Tuning a nanobody against a DUF4254 domain-containing protein

The starting design is a 112-residue nanobody that rests against helices of its target, a DUF4254 domain-containing protein from Chloroflexota.

Target sequence: MAKTPEVVILIDKTTSRYQAEIAEIDKQLQGMADLALQDWLLLEACKDYDTIELDDNIVGKARRKQWKALRDKKRNLEKMLVALQDLRQVAAAPEGEKLRKKFEQELEKYQ

Starting design: EVQLVESGGGLVQAGGSLRLSCVASGIDVDTHSLAWYRQPPGNERDWVATIAAPLLMYADSVKGRFTVSRDNAKNTLYLQMNSLEPEDTATYYCWDMRSNIWGQGTLVTVSS

Folding the sequences together gives this model.
Amino acid sequence: MAKTPEVVILIDKTTSRYQAEIAEIDKQLQGMADLALQDWLLLEACKDYDTIELDDNIVGKARRKQWKALRDKKRNLEKMLVALQDLRQVAAAPEGEKLRKKFEQELEKYQ
Amino acid sequence: EVQLVESGGGLVQAGGSLRLSCVASGIDVDTHSLAWYRQPPGNERDWVATIAAPLLMYADSVKGRFTVSRDNAKNTLYLQMNSLEPEDTATYYCWDMRSNIWGQGTLVTVSS
Repeated sequence: MAKTPEVVILIDKTTSRYQAEIAEIDKQLQGMADLALQDWLLLEACKDYDTIELDDNIVGKARRKQWKALRDKKRNLEKMLVALQDLRQVAAAPEGEKLRKKFEQELEKYQ
Repeated sequence: EVQLVESGGGLVQAGGSLRLSCVASGIDVDTHSLAWYRQPPGNERDWVATIAAPLLMYADSVKGRFTVSRDNAKNTLYLQMNSLEPEDTATYYCWDMRSNIWGQGTLVTVSS
């Protein structure tokens, strides 16, 4: 019977790990979006532009940096998932033998 | 319809350089995993290099001499071949892994 090549097992394991990481990032982004809505409502209620402008810049800047970092990490994980999917298709192909061996070596670095 | 067209092959002396192009249509080279293969005369296709971002992999026989790059504005994959040897003589093919589409190939001949 056909057996699953070692590289396919490694790809599926890495894919599952990255999918779990993306799900965790999505939870964090949703939590930050809920906090941002609360902050906006609070700012509207206060309407103190001198104080709000300084404190909002400091708080908003840090929150924006965290948001960007999480979003960028998610985008990078999504690109790797696409690459893993493409490479999975060649794992069993006759033309892919040398590529499969090199890819197995590279994937071990990401375990 | 996915189509890949290689160009840039030709006759070059050993030690020389060539840059091959693979112009894609029907896919974006930025979002697909692409590979270069070569078929020496009378032999089977042999893997040369793969770009599956962020991964960039080369066969041992070409590592350090060949470089893969992309130009997203032109939707083109490149293979820069330096320090060419007669053993690099082959028809070079571009391959889109996702669609399993091959180009028609471009012949590279490296003379002694």

Residues are numbered sequentially along each chain, not by an antibody scheme. Every structure here is predicted, and every effect comes from comparing modelled interfaces rather than from measurement.

The binder's CDR2 loop sets Ala52, Pro54, Leu55 and Met57 against a largely hydrophobic patch that includes target Met80, Ala83, Leu87, Phe103 and Tyr110. Ser33 in CDR1 and Arg98 in CDR3 both engage target Asp86, while framework Trp47 lies against target Lys98, Leu99 and Lys102. Each step mutates the best binder so far, the incumbent, and is judged against it.

Step 1 introduces S33L and P54S. Ser33 hydrogen bonds to target Asp86, and Pro54 rests on target Met80. With these mutations, the modelled complex seems more tightly bound, and the variant becomes the incumbent. Leu33 packs against target Asp86 and Leu87, and Ser54 makes a backbone hydrogen bond with target Tyr110. The binder shifts, so that its Asp30 gains a salt bridge to target Lys79 while its Asp46 loses one to target Lys98. Added hydrophobic contact and a freer loop may both help.

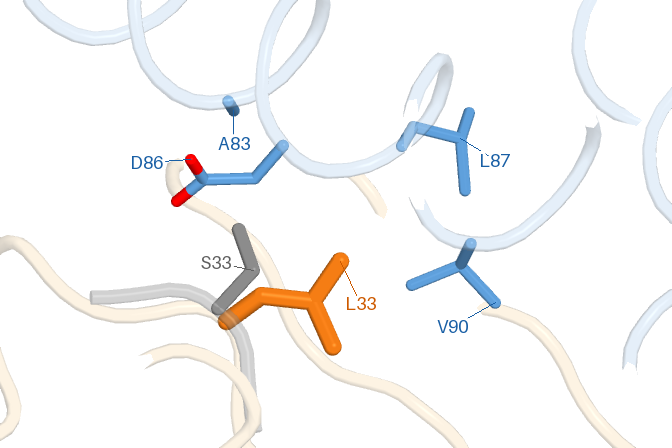
S33L beside target Ala83, Asp86, Leu87 and Val90, with the old side chain gray, the new one orange and target residues blue. The close-ups each come from a single predicted structure, whose polar contacts are dashed; some don't hold up in repeat predictions, and the text doesn't count them.

Step 2 combines T31P, S54A, L56F and R98F. Thr31 and Leu56 only graze the target, Ser54 bonds to target Tyr110, and Arg98 forms a salt bridge with target Asp86. The set greatly weakens predicted binding. No reliable pose emerges, so the cause is uncertain, though phenylalanine cannot replace arginine's charge.

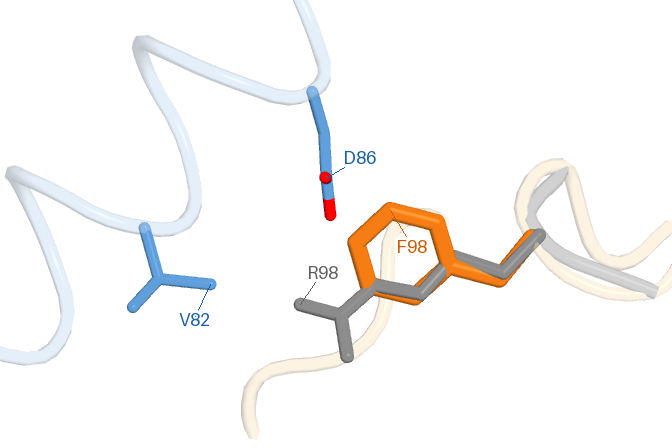
R98F, laid onto the incumbent's pose, near target Val82 and Asp86.

Step 3 tries S54G, L55I, L56F and R98K. Ser54, Leu56 and Arg98 sit as before, and Leu55 contacts target Met80, Leu107 and Tyr110. The predicted direction for binding is downward. The variant cannot be placed with confidence. Lysine keeps the positive charge at 98, so charge there does not appear sufficient to offset the other changes.

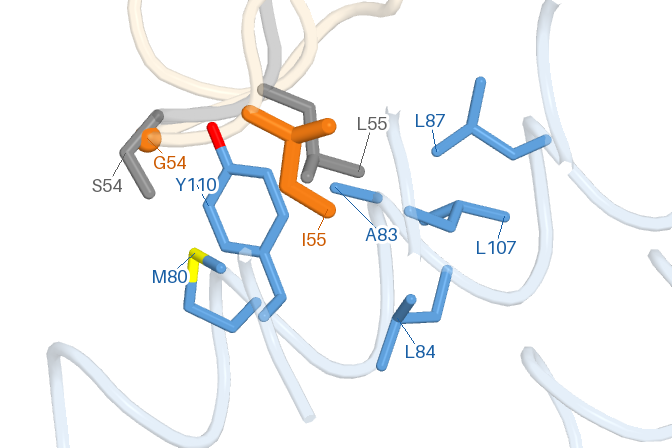
L55I and S54G with target Met80, Leu87, Leu107 and Tyr110.

Step 4 makes H32R, L33S, S54E and L55F. His32 has no steady partner, Leu33 touches target Asp86 and Leu87, and Ser54 and Leu55 both meet target Tyr110. Carrying these mutations, the binder is improved in predicted binding and becomes the incumbent. Phe55 spreads across target Met80, Ala83, Leu84, Leu87, Phe103 and Leu107. Glu54 hydrogen bonds to target Asn76 and leans on target Met80, Ser33 bonds again to target Asp86, and Arg32 finds no partner. The aromatic ring plausibly fills the hydrophobic space between the helices better than leucine, although this step does not isolate it.

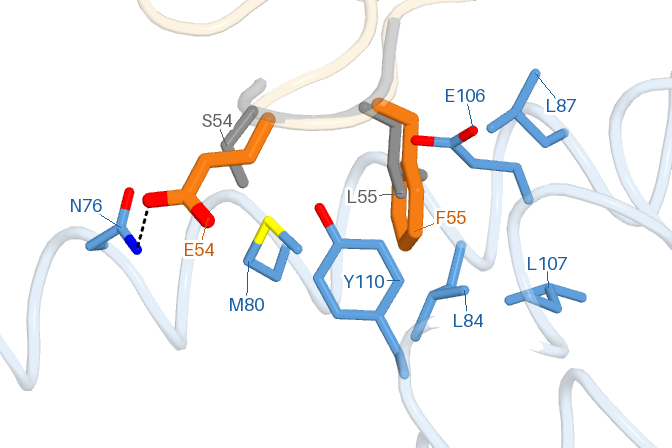
L55F and S54E among target Asn76, Met80, Leu84, Leu87 and Leu107.

Step 5 pairs T31V with A52G. Thr31 brushes target Val82, and Ala52 sits against target Leu87. The variant is expected to lose much of its affinity. There is no dependable pose to explain why, but glycine removes a packing methyl group and may loosen CDR2.

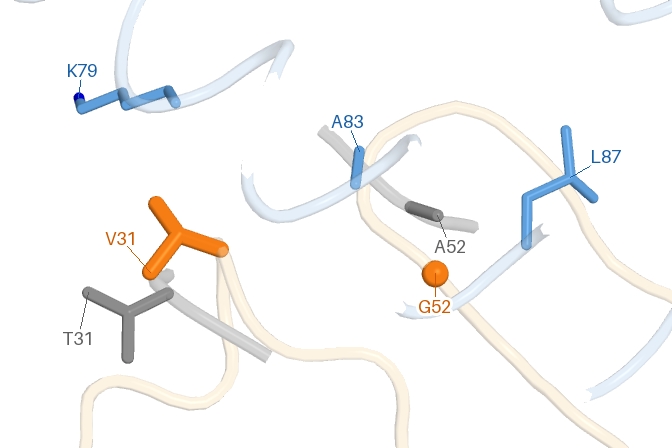
A52G and T31V with target Lys79, Ala83 and Leu87.

Step 6 brings in A53L, F55T, L56N and R98F. Ala53 touches target Lys79 and Met80, Phe55 covers the hydrophobic patch, Leu56 grazes target Glu106, and Arg98 pairs with target Asp86. In the prediction, this binder falls far short of the incumbent. Its placement is unresolved, and losing both the ring and a salt bridge is a possible cause.

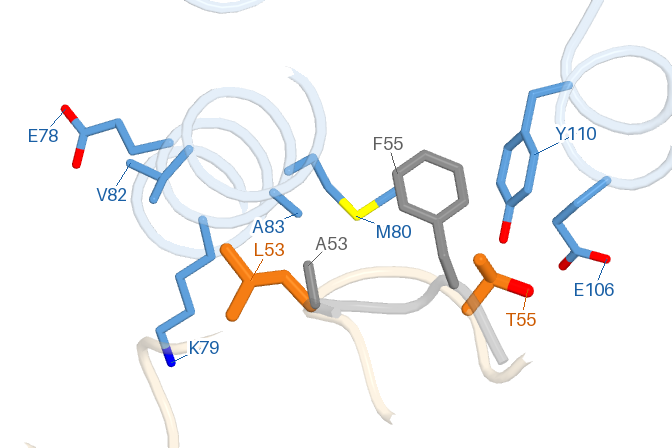
F55T and A53L, laid onto the incumbent's pose, near target Lys79, Met80, Ala83 and Tyr110.

Step 7 tests D30Q, F55I, L56Y and M57I. Asp30 pairs with target Lys79, Phe55 and Leu56 sit as before, and Met57 contacts target Leu87, Leu99, Lys102 and Phe103. With these mutations, the modelled complex seems more loosely bound. Gln30 only brushes target Lys79, and Tyr56 remains peripheral. Ile55 reaches target Met80, Phe103 and Tyr110, but neither it nor Ile57 packs against target Leu87. Thinner packing and the missing salt bridge may share the blame.

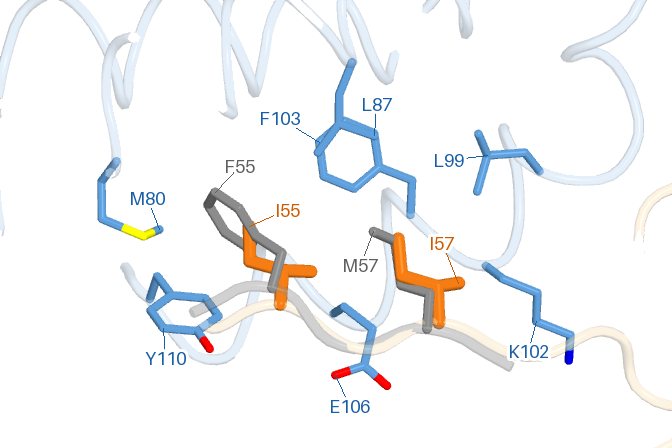
F55I and M57I with target Met80, Leu87, Leu99, Phe103 and Tyr110.

Step 8 applies F55S and L56M, replacing the ring on the target's hydrophobic patch and the leucine that skims target Glu106. The pair sharply weakens predicted binding. No trustworthy pose results, but a small polar serine would probably leave the patch poorly covered.

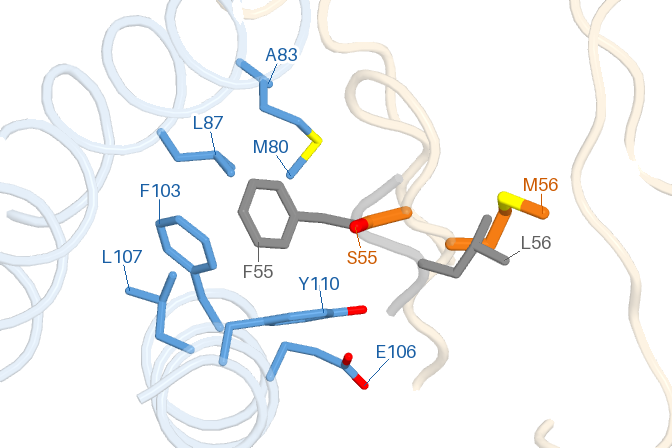
F55S and L56M with target Met80, Leu87, Phe103 and Glu106.

Step 9 changes a run of CDR2 with A53I, E54Y, F55I and L56I. The old residues stretch from target Asn76 and Lys79 across the hydrophobic patch to target Glu106. Computed binding moves steeply downward. The pose is uncertain, though several beta-branched side chains so close together might distort the loop just as it loses Phe55.

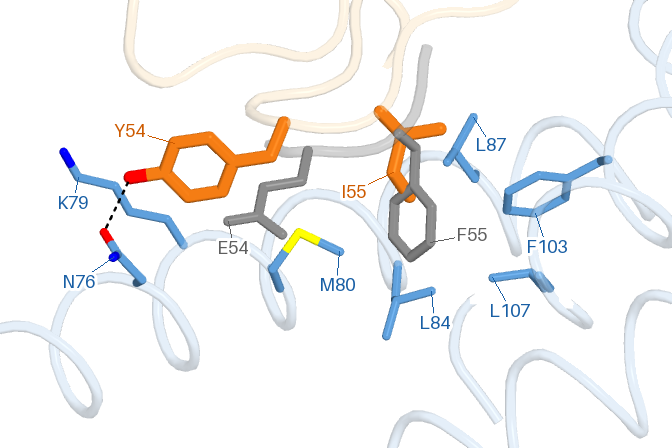
F55I and E54Y with target Asn76, Lys79, Met80 and Leu87.

Step 10 makes A53Q and R98N. Ala53 lies against target Lys79 and Met80, and Arg98 pairs with target Asp86. Carrying both, the binder is impaired in predicted binding relative to the incumbent. Gln53 adds contact with target Ala83, while Asn98 offers target Asp86 a hydrogen bond in place of the salt bridge. Binder Asp30 also loses its bridge to target Lys79. These losses may outweigh the gains, which include a bridge from binder Lys63 to target Glu106.

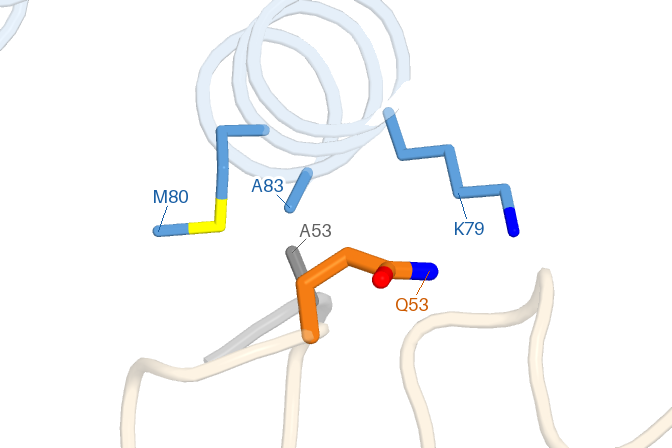
A53Q beside target Lys79, Met80 and Ala83.

Step 11 combines S33G, A52L, Y58D and R98P. Ser33 and Arg98 hold target Asp86, Ala52 meets target Leu87, and Tyr58 lightly touches target Lys102. The variant is expected to lose a great deal of affinity. It has no settled pose, but removing both polar partners of target Asp86 or crowding position 52 could be responsible.

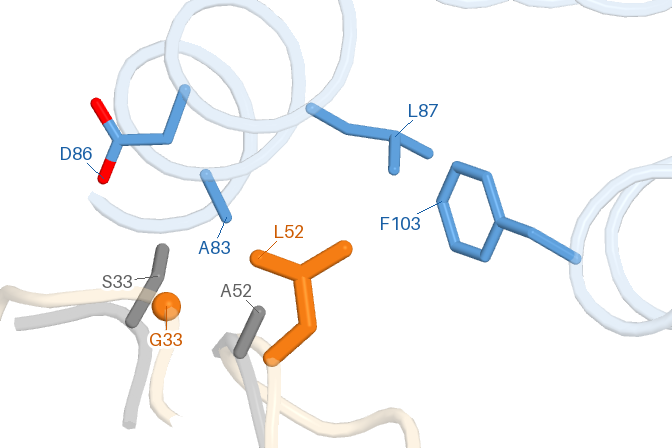
A52L and S33G with target Ala83, Asp86, Leu87 and Phe103.

Step 12 tries F55V and M97H. Phe55 occupies the hydrophobic patch, and Met97 in CDR3 rests on target Leu87 and Val90. As modelled, the binder underperforms the incumbent by a wide margin. Its contacts cannot be read reliably, although a smaller residue at 55 and a more polar one at 97 would both be likely to erode hydrophobic packing.

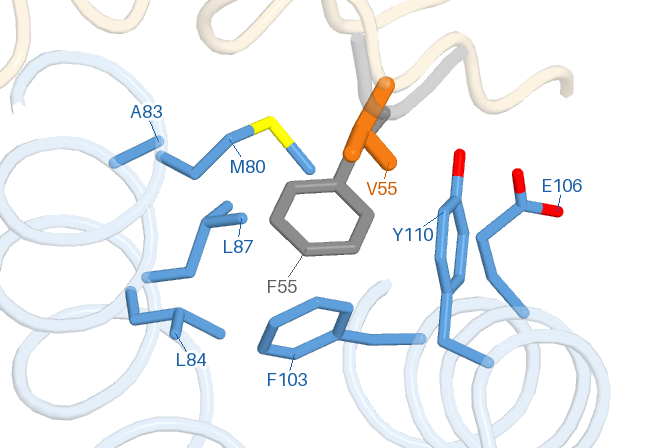
F55V, laid onto the incumbent's pose, near target Met80, Leu84, Leu87 and Phe103.

Step 13 introduces D30G, S33N, F55L and Y58N. On the target, Asp30 engages Lys79, Ser33 bonds to Asp86, Phe55 covers the patch, and Tyr58 grazes Lys102. With these mutations, the modelled complex seems far more loosely bound, and no clear pose appears. Earlier incumbents docked with Leu55, so the other mutations probably contribute.

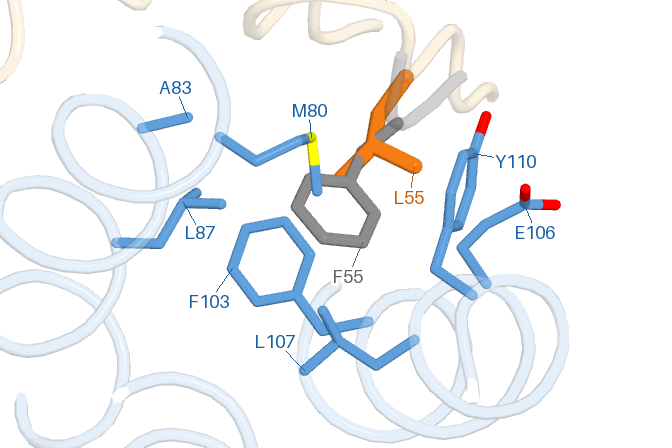
F55L with target Met80, Leu87, Phe103 and Leu107.

Step 14 pairs A52M with A53Y. Ala52 touches target Leu87, and Ala53 touches target Lys79 and Met80. The mutations greatly weaken predicted binding. No firm pose is available, but the alanines already lie against the helix, and bulky replacements may push the loop away.

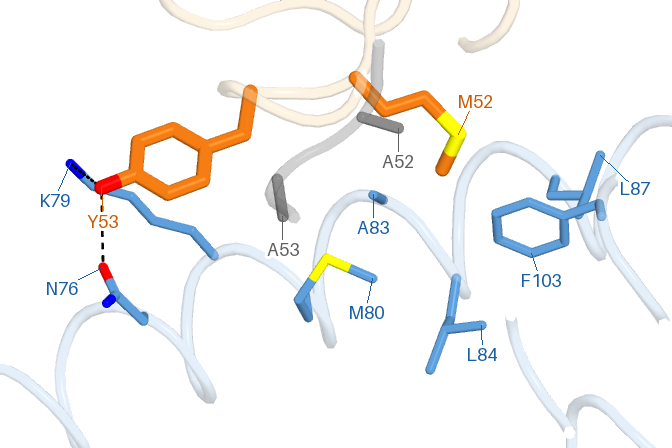
A53Y and A52M with target Lys79, Met80, Ala83 and Leu87.

Step 15 applies E54S, F55L, S99T and N100D. Glu54 bonds to target Asn76, Phe55 covers the patch, and Ser99 and Asn100 have no lasting target contact. Predicted binding heads downward. Ser54 only skims target Met80 and Tyr110, Leu55 contacts target Met80, Phe103 and Tyr110, and Thr99 and Asp100 stay unengaged. The decline therefore probably arises in CDR2, which supports Glu54 and Phe55 as a pair.

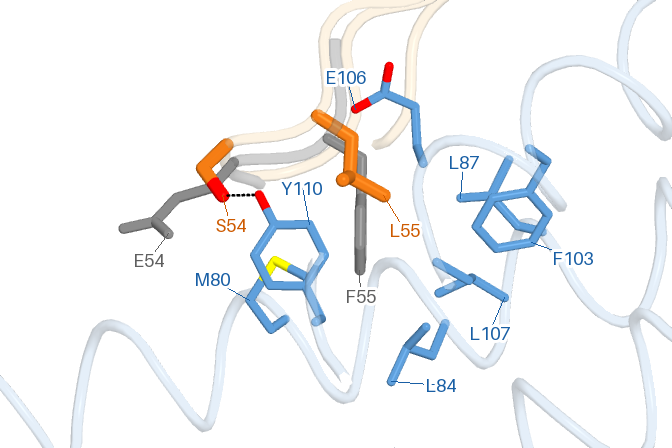
F55L and E54S with target Met80, Leu84, Phe103 and Tyr110.

Step 16 makes S33L and M57L. Ser33 hydrogen bonds to target Asp86, and Met57 lies against target Leu87, Leu99, Lys102 and Phe103. Carrying both, the binder is greatly improved in predicted binding and becomes the incumbent. Leu33 covers target Asp86, Leu87 and Val90, while Leu57 meets target Phe103, Glu106 and Leu107. Binder Glu54 and Leu56 gain backbone hydrogen bonds with target Tyr110 and Lys109, respectively, and target Phe103 trades contact with binder Phe55 for Trp47. The leucines may together seat CDR2 more closely along the target's terminal helix, though their separate contributions are unknown.

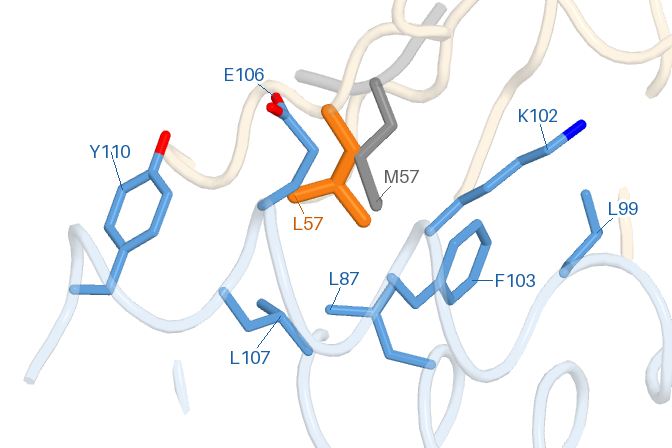
M57L among target Leu87, Phe103, Glu106 and Leu107.

The best design overall comes from step 16 and is predicted to bind far better than the start. It carries H32R, S33L, P54E, L55F and M57L.

Final design: EVQLVESGGGLVQAGGSLRLSCVASGIDVDTRLLAWYRQPPGNERDWVATIAAEFLLYADSVKGRFTVSRDNAKNTLYLQMNSLEPEDTATYYCWDMRSNIWGQGTLVTVSS

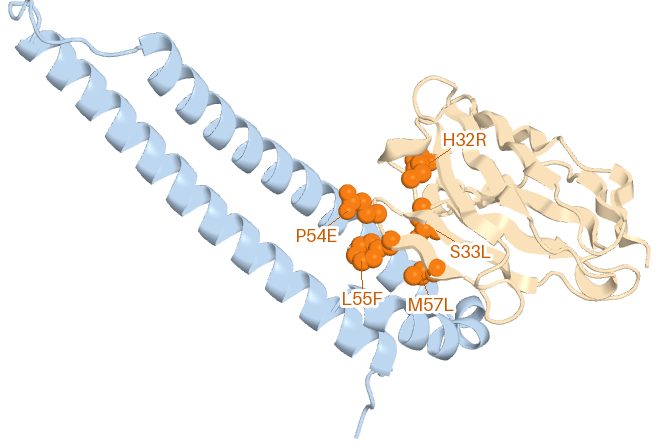
The final complex, with the target pale blue, the binder pale orange and side chains that differ from the start as orange spheres.

Against this target, the predictions favor a hydrophobic center built on CDR2. They prefer phenylalanine at binder position 55, where it finally contacts target Tyr18, Met80, Ala83, Leu84, Leu87, Leu107 and Tyr110. Leucines at 33 and 57 extend that packing, supported by binder Trp47 and Met97, although serine is also tolerated at 33. Around the center, the favored design has complementary polar partners: Asp30 for target Lys79, Glu54 for target Asn76, and Arg98 for target Asp86. Framework Glu44 and Lys63 pair with target Lys98 and Glu106, and backbone hydrogen bonds tie CDR2 to target Glu106, Lys109 and Tyr110. Binder Arg32 makes no steady contact and may simply be a passenger.

The predictions disfavor smaller or polar residues at 55, replacing the alanines at 52 and 53, and removing the charges at 30 and 98. Each of those changes came with other mutations, so these are trends across variants rather than isolated effects.